Biochemist: Tubulin-specific chaperone A presents a helical surface where aromatic and aliphatic side chains lie among charged and polar ones. How does a minibinder cover the greasy parts while satisfying the polar groups it takes away from water?

The target sequence is MTISDRYREITREVRAFVTGLGEGEEGAENRRFREAGKALATLDELREAVGDIPRIKLESSLTPVLLKAHQKLDQARLLFEEAGEEDRAAKAWELEQKIYRLLNDL

The starting binder is GFAAAARFLKEQLASEEPDPRIAEIQEAVEPSIIVSVEGEKMIATDKKTGEVNIISSKEEIDKLREKAYRERSAPLFLVALLFNFAYKLGNQ

This is the structural model for those sequences.
Amino acid sequence: MTISDRYREITREVRAFVTGLGEGEEGAENRRFREAGKALATLDELREAVGDIPRIKLESSLTPVLLKAHQKLDQARLLFEEAGEEDRAAKAWELEQKIYRLLNDL
Amino acid sequence: GFAAAARFLKEQLASEEPDPRIAEIQEAVEPSIIVSVEGEKMIATDKKTGEVNIISSKEEIDKLREKAYRERSAPLFLVALLFNFAYKLGNQ
Repeated sequence: MTISDRYREITREVRAFVTGLGEGEEGAENRRFREAGKALATLDELREAVGDIPRIKLESSLTPVLLKAHQKLDQARLLFEEAGEEDRAAKAWELEQKIYRLLNDL
Repeated sequence: GFAAAARFLKEQLASEEPDPRIAEIQEAVEPSIIVSVEGEKMIATDKKTGEVNIISSKEEIDKLREKAYRERSAPLFLVALLFNFAYKLGNQ
């Protein structure tokens, strides 16, 4: 499985998580949902272009994006914990681990 | 080996033009953890608790990652990532 394929897979999983938080006013008004959405937005900016990045430049192109997505997911995780939404916090933590593993393999 | 990685990390921390991956990860951990190098050891000091993790081998980087998982500490994961990148890049 290529680095690009792993990046796209992580993006899909984060998207599934974010869309599973719900749509509408409540989602947009709550910081925990907005921070999770920022993680997805960061990943989406590069997802469509990632296949066009030369293999030799993938490590430097992906690192800042993956770190930002990781940071936003961790902020969301802590906010989910504060809100008592433990299942969502656990899912955010799981996604952080997947991002960490990709970062570590770059 | 690890001595080269520690020297490399020390040079990167003092550099005005560090490797972007080192720089990005260092910026991400800096609010929570002070990263330093003493001799051939990589050191992570928690700013809030004062906890010190002293790393002197590749195996200890892996143990730091396991500790970060047990403690659910994103900052410790990023420190382990930083040390692993220093190990990889410092031995190229």

Structural biologist: We can compare mutants with the template, meaning the best design so far. All structures and outcomes here are computed, and none comes from a binding measurement.

Biochemist: With R65→W and L81→K, would the binder hold the target more firmly?

Structural biologist: No, far less firmly, by prediction. In the template, binder R65 in helix 3 rests against target Y100, and binder L81 in helix 4 meets target Y100, L103 and N104. The mutant cannot be placed reliably. Burying a charge where leucine sat is plausibly costly, but the edits' effects cannot be separated.

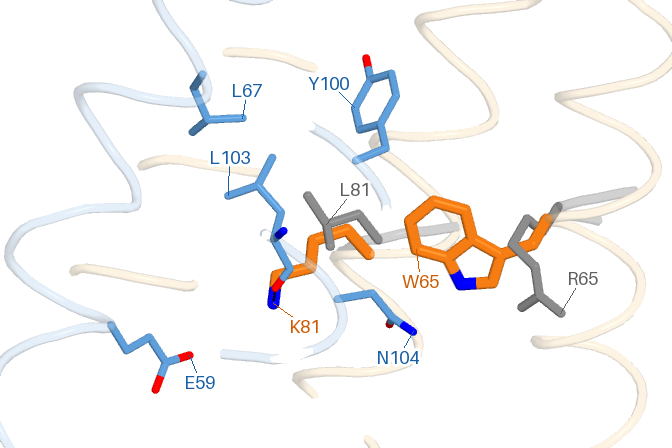
R65→W and L81→K, with old side chains gray, new ones orange and target residues, including Y100, L103 and N104, blue. In every panel, a dashed line is a polar contact in that particular model; some don't hold up in repeat predictions, and the text doesn't count them.

Biochemist: Is the mutant with binder edits E59→D and S73→I predicted to bind more strongly?

Structural biologist: No, it is predicted to bind far more weakly. Binder E59 in helix 3 has no stable target contact, and loop residue S73 only grazes target W93. No dependable binding arrangement emerges, and those sparse contacts don't explain why.

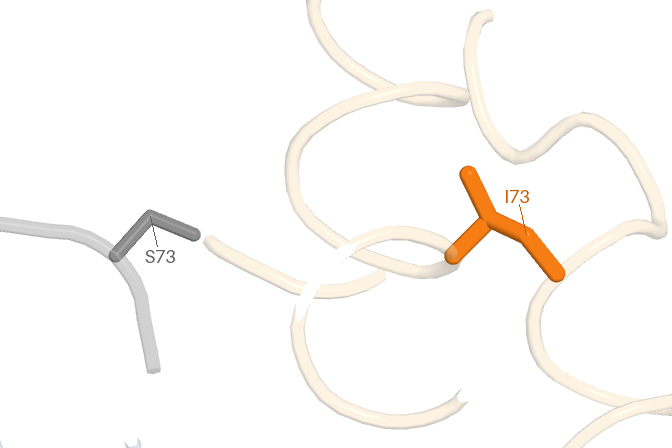
S73→I, with the mutant laid onto the template's pose and no target residue near enough to draw.

Biochemist: After F77→W, does the binder bind more or less avidly?

Structural biologist: Less avidly, the prediction suggests. Either ring at this helix 4 position lies against target W93, Q97 and Y100. Tryptophan reaches no new partner, so its extra bulk may simply fit less well.

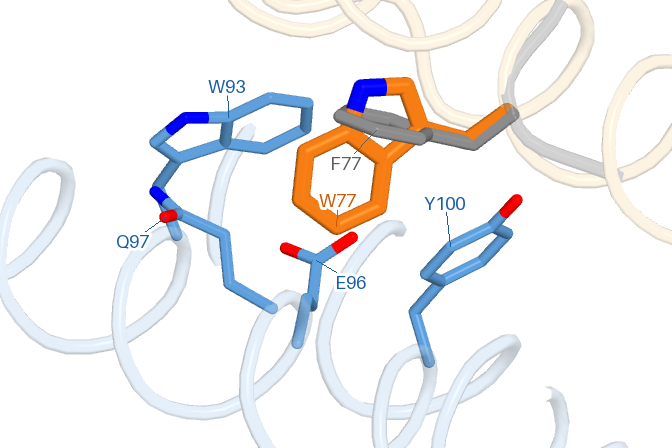
F77→W beside target W93, E96, Q97 and Y100.

Biochemist: Would R21→K give a firmer hold?

Structural biologist: Yes, the modelled hold is firmer, and this becomes the template. Lysine in helix 2 keeps arginine's salt bridge to target E59 but drops its packing against E59 and T63. Binder I25 also leaves target L67, and binder K88 loses its hydrogen bond to the target's L106 backbone. These losses leave the gain unexplained.

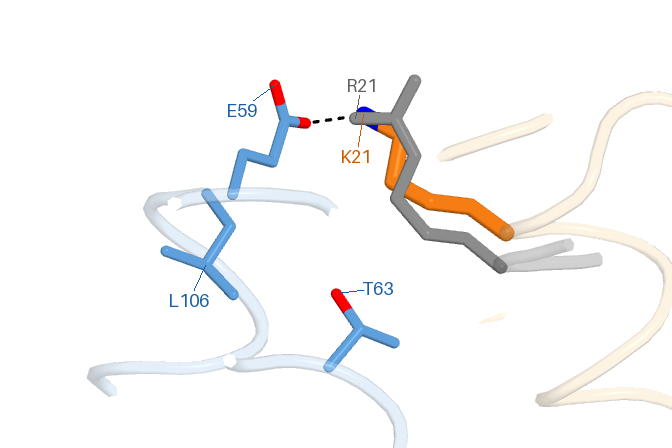
R21→K near target E59, T63 and L106.

Biochemist: Is A74→N expected to strengthen binding?

Structural biologist: No, predicted binding is far weaker. Alanine in helix 4 sits against target D74. Asparagine keeps that contact and hydrogen-bonds to target H70, while binder I25 regains target L67. The new bond may not repay stripping water from the amide, though the contacts hardly account for so large a loss.

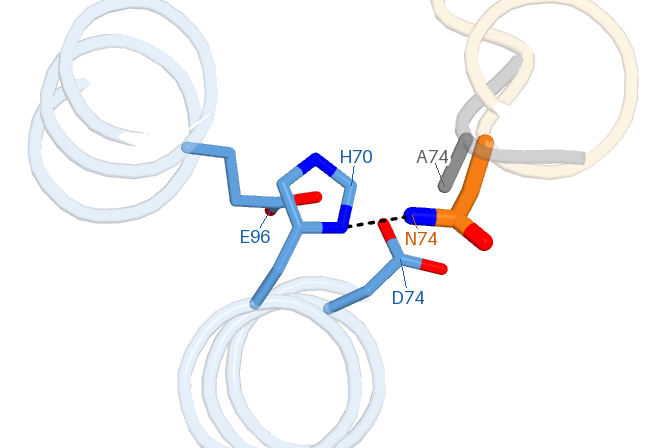
A74→N with target H70, D74 and E96.

Biochemist: Does F77→L make binding more or less avid?

Structural biologist: More avid, as computed, so L77 joins K21 in the template. Phenylalanine touches target W93, Q97 and Y100, whereas leucine here keeps just Y100, and neighbouring binder L78 gains target L67. A smaller hydrophobic side chain may let helix 4 settle better.

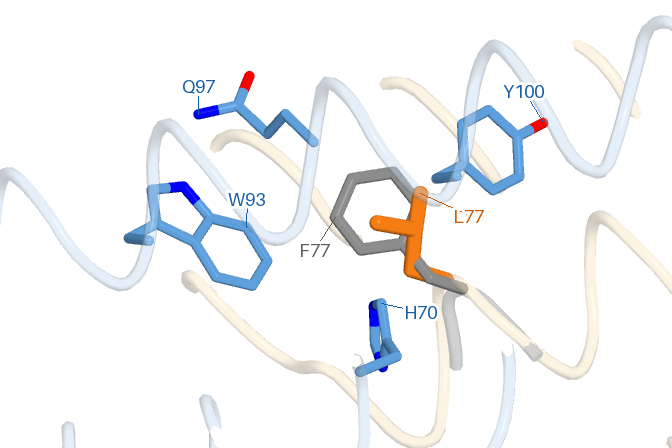
F77→L among target H70, W93, Q97 and Y100.

Biochemist: Would L77→F together with F85→M tighten the hold?

Structural biologist: No, the predicted hold loosens. Phenylalanine recovers target W93 and Q97, but binder L78 loses target L67. Further along helix 4, methionine gives up F85's contact with target N104. Undoing the favorable leucine edit could suffice, so methionine's share is uncertain.

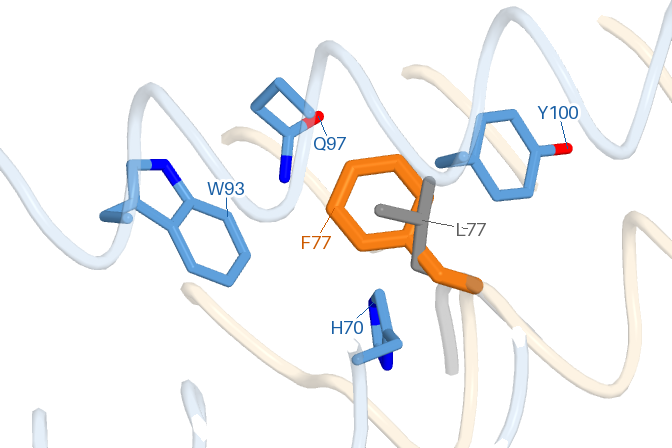
L77→F beside target H70, W93, Q97 and Y100.

Biochemist: Is the R72→G, L77→F mutant predicted to bind more strongly?

Structural biologist: No, far more weakly in the model. Glycine in the binder's loop preserves the backbone hydrogen bond to target R77 but loses arginine's contact with target W93. Binder F77 and Y69 now touch W93, and binder L78 leaves target L67. The drop exceeds what phenylalanine alone costs, suggesting that arginine's packing, or a less flexible loop, matters.

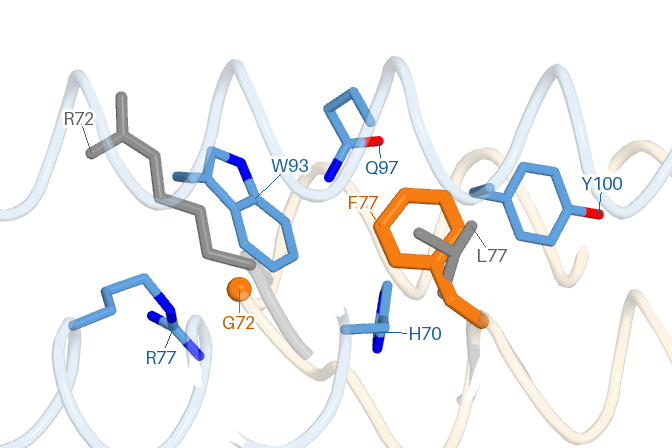
R72→G and L77→F with target R77, W93, Q97 and Y100.

Biochemist: After A80→Q, is binding more or less avid?

Structural biologist: Apparently neither; predicted binding looks unchanged, and the template stays. Alanine in helix 4 only brushes target Y100. Glutamine hydrogen-bonds to it, but binder F85 loses target N104, perhaps an even trade.

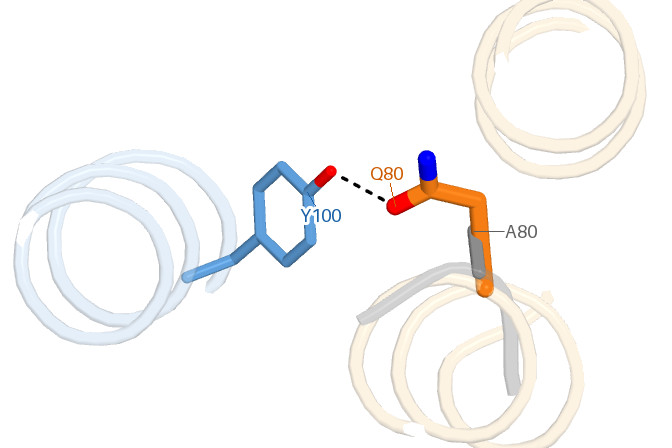
A80→Q next to target Y100.

Biochemist: With E24→L, would the binder hold on more firmly?

Structural biologist: No, it is expected to hold about as firmly as before. Both side chains lie against target T63 and P64 from helix 2, so this contact seems to need neither a charge nor a greasier surface.

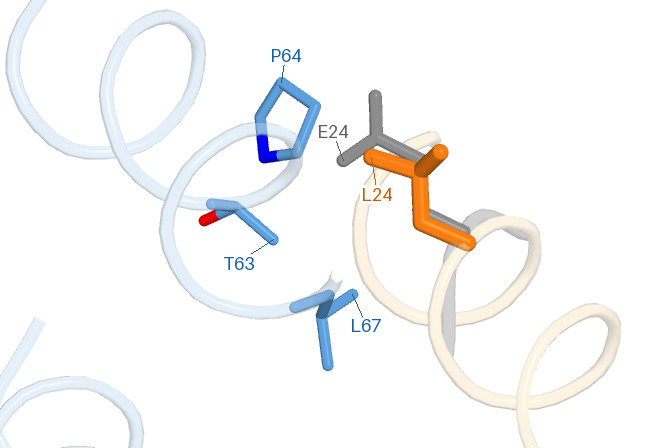
E24→L near target T63, P64 and L67.

Biochemist: Are R65→Y and Y69→N together predicted to strengthen binding?

Structural biologist: No, computed binding is comparable. In helix 3, Y65 takes over arginine's contact with target Y100, while N69 replaces tyrosine's packing against target Q97 with hydrogen bonds to W93 and Q97. Binder N84 gains a hydrogen bond to target Y100, and binder L78 loses target L67. The new bonds may merely replace bonds to water.

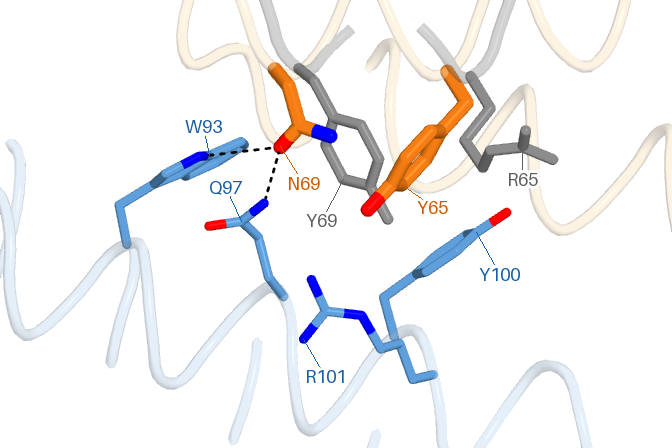
R65→Y and Y69→N with target W93, Q97, Y100 and R101.

Biochemist: Do R65→E and A80→L make binding more or less avid?

Structural biologist: Neither, the prediction suggests. Binder E65 still lies against target Y100 and adds a hydrogen bond to it, and binder L80 meets that ring more fully than alanine. Binder L78 and F85 lose target L67 and N104, respectively, possibly offsetting those gains.

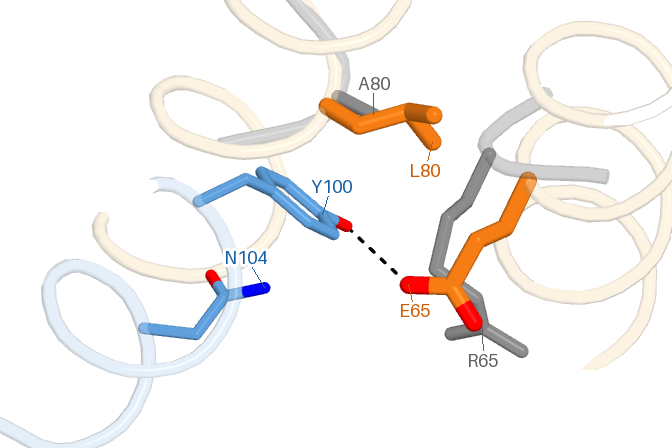
R65→E and A80→L beside target Y100 and N104.

Biochemist: Would E24→Q with A74→R give a firmer grip?

Structural biologist: No, the modelled grip is about the same. Binder Q24 keeps target T63 and P64. Binder R74 extends beyond target D74 to H70 and Q71, hydrogen-bonding to H70 and the L67 backbone. Binder L78 loses target L67 and H70, while binder F85 gains target L106. A long side chain can apparently fit here, at least in this pairing.

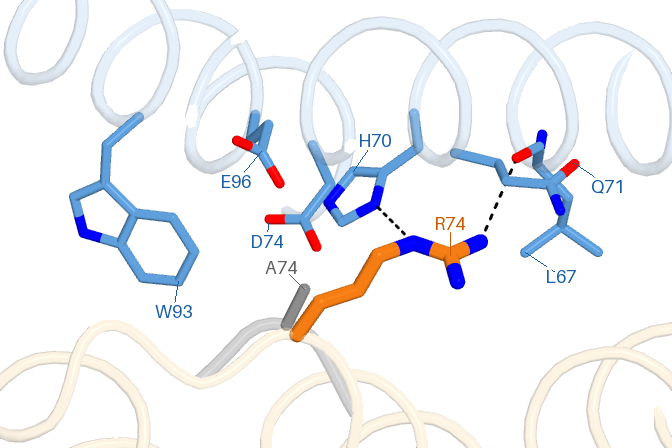
A74→R among target L67, H70, Q71 and D74.

Biochemist: Is the L77→Y mutant expected to bind more strongly?

Structural biologist: No, more weakly, by prediction. Tyrosine keeps target Y100 and adds packing and a hydrogen bond with Q97. Binder Y69 gains target W93, but binder L78 loses target L67. As with phenylalanine and tryptophan, a ring seems to fit less well than leucine.

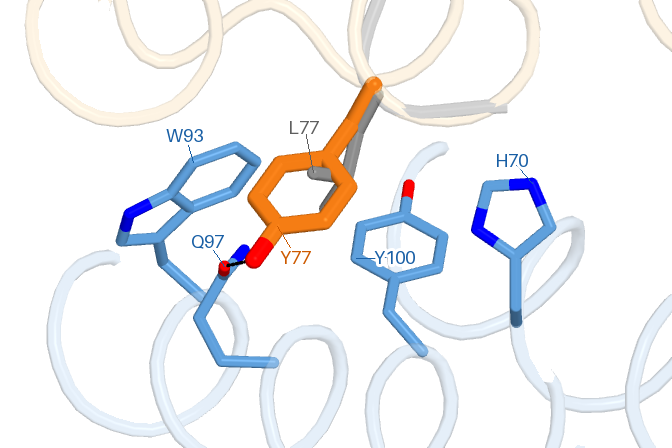
L77→Y with target H70, W93, Q97 and Y100.

Biochemist: After A74→E, does the binder bind more or less avidly?

Structural biologist: Less avidly, as modelled. Glutamate keeps alanine's contact with target D74 and hydrogen-bonds to H70, but brings negative charge near target D74 and E96, making repulsion a likely cost. Binder F85 gains target L106, while binder L78 loses target L67 and binder K88 loses a hydrogen bond to the target's N104 backbone.

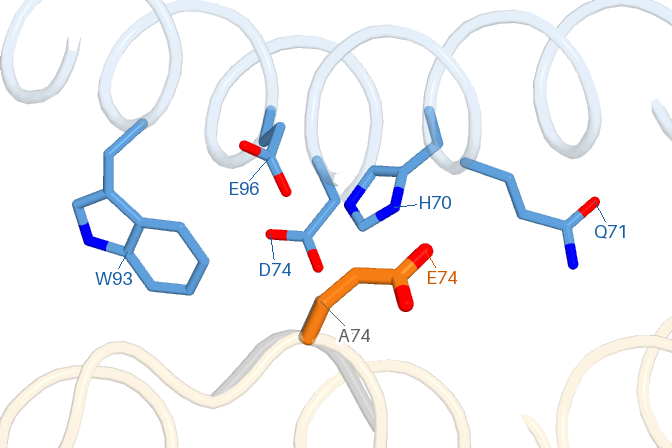
A74→E near target H70, D74 and E96.

Biochemist: With R65→E and F85→K, would the hold be firmer?

Structural biologist: Yes, it is predicted to be firmer, and both edits enter the template. Binder E65 again adds a hydrogen bond to target Y100. K85 trades phenylalanine's contact with target N104 for a salt bridge to target E59 and a hydrogen bond to the L103 backbone. Binder N84 gains packing against target N104, while binder L78 loses target L67 and binder K88 its bond to N104. Lysine's charge pairing is a plausible benefit, but neither edit appears alone, so the credit goes to the pair.

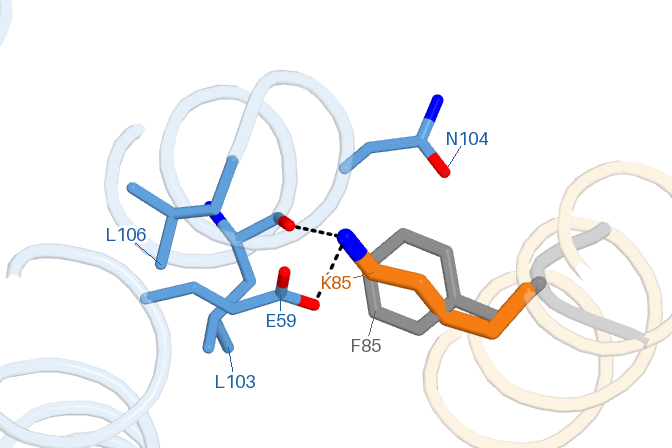
F85→K with target E59, L103, N104 and L106.

Biochemist: Which design is best overall?

Structural biologist: The one carrying R21→K, R65→E, F77→L and F85→K, which is predicted to bind far better than the start, with a confidently modelled interface.

Its sequence is GFAAAARFLKEQLASEEPDPKIAEIQEAVEPSIIVSVEGEKMIATDKKTGEVNIISSKEEIDKLEEKAYRERSAPLLLVALLFNKAYKLGNQ

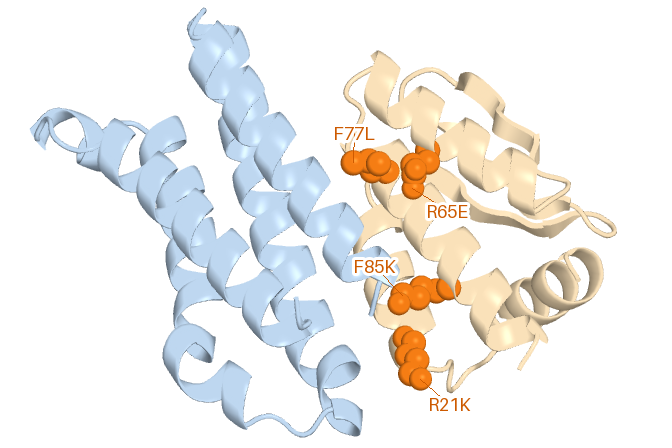
The whole final complex, with the target pale blue, the binder pale orange and side chains that differ from the start as orange spheres.

Biochemist: What does this target want from a binder?

Structural biologist: The predictions favor an aliphatic centre on helix 4. In the final complex, binder L77 meets target W93, Q97 and Y100, binder L78 meets target H70, and binder L81 meets target Y100, L103 and N104.

Around that centre they favor matched polar groups: binder K21 and K85 pair with target E59, while binder E65 and N84 hydrogen-bond to target Y100 and N104, respectively. Binder R72 covers target W93 and binder Y69 rests against target Q97. Binder positions 24, 65, 69 and 80 tolerate some variation.

They disfavor aromatic rings at binder position 77 and asparagine or glutamate in place of A74. Lysine at 81 and glycine at 72 also look risky, though that evidence comes from paired edits. An added hydrogen bond is not enough by itself to expect tighter binding.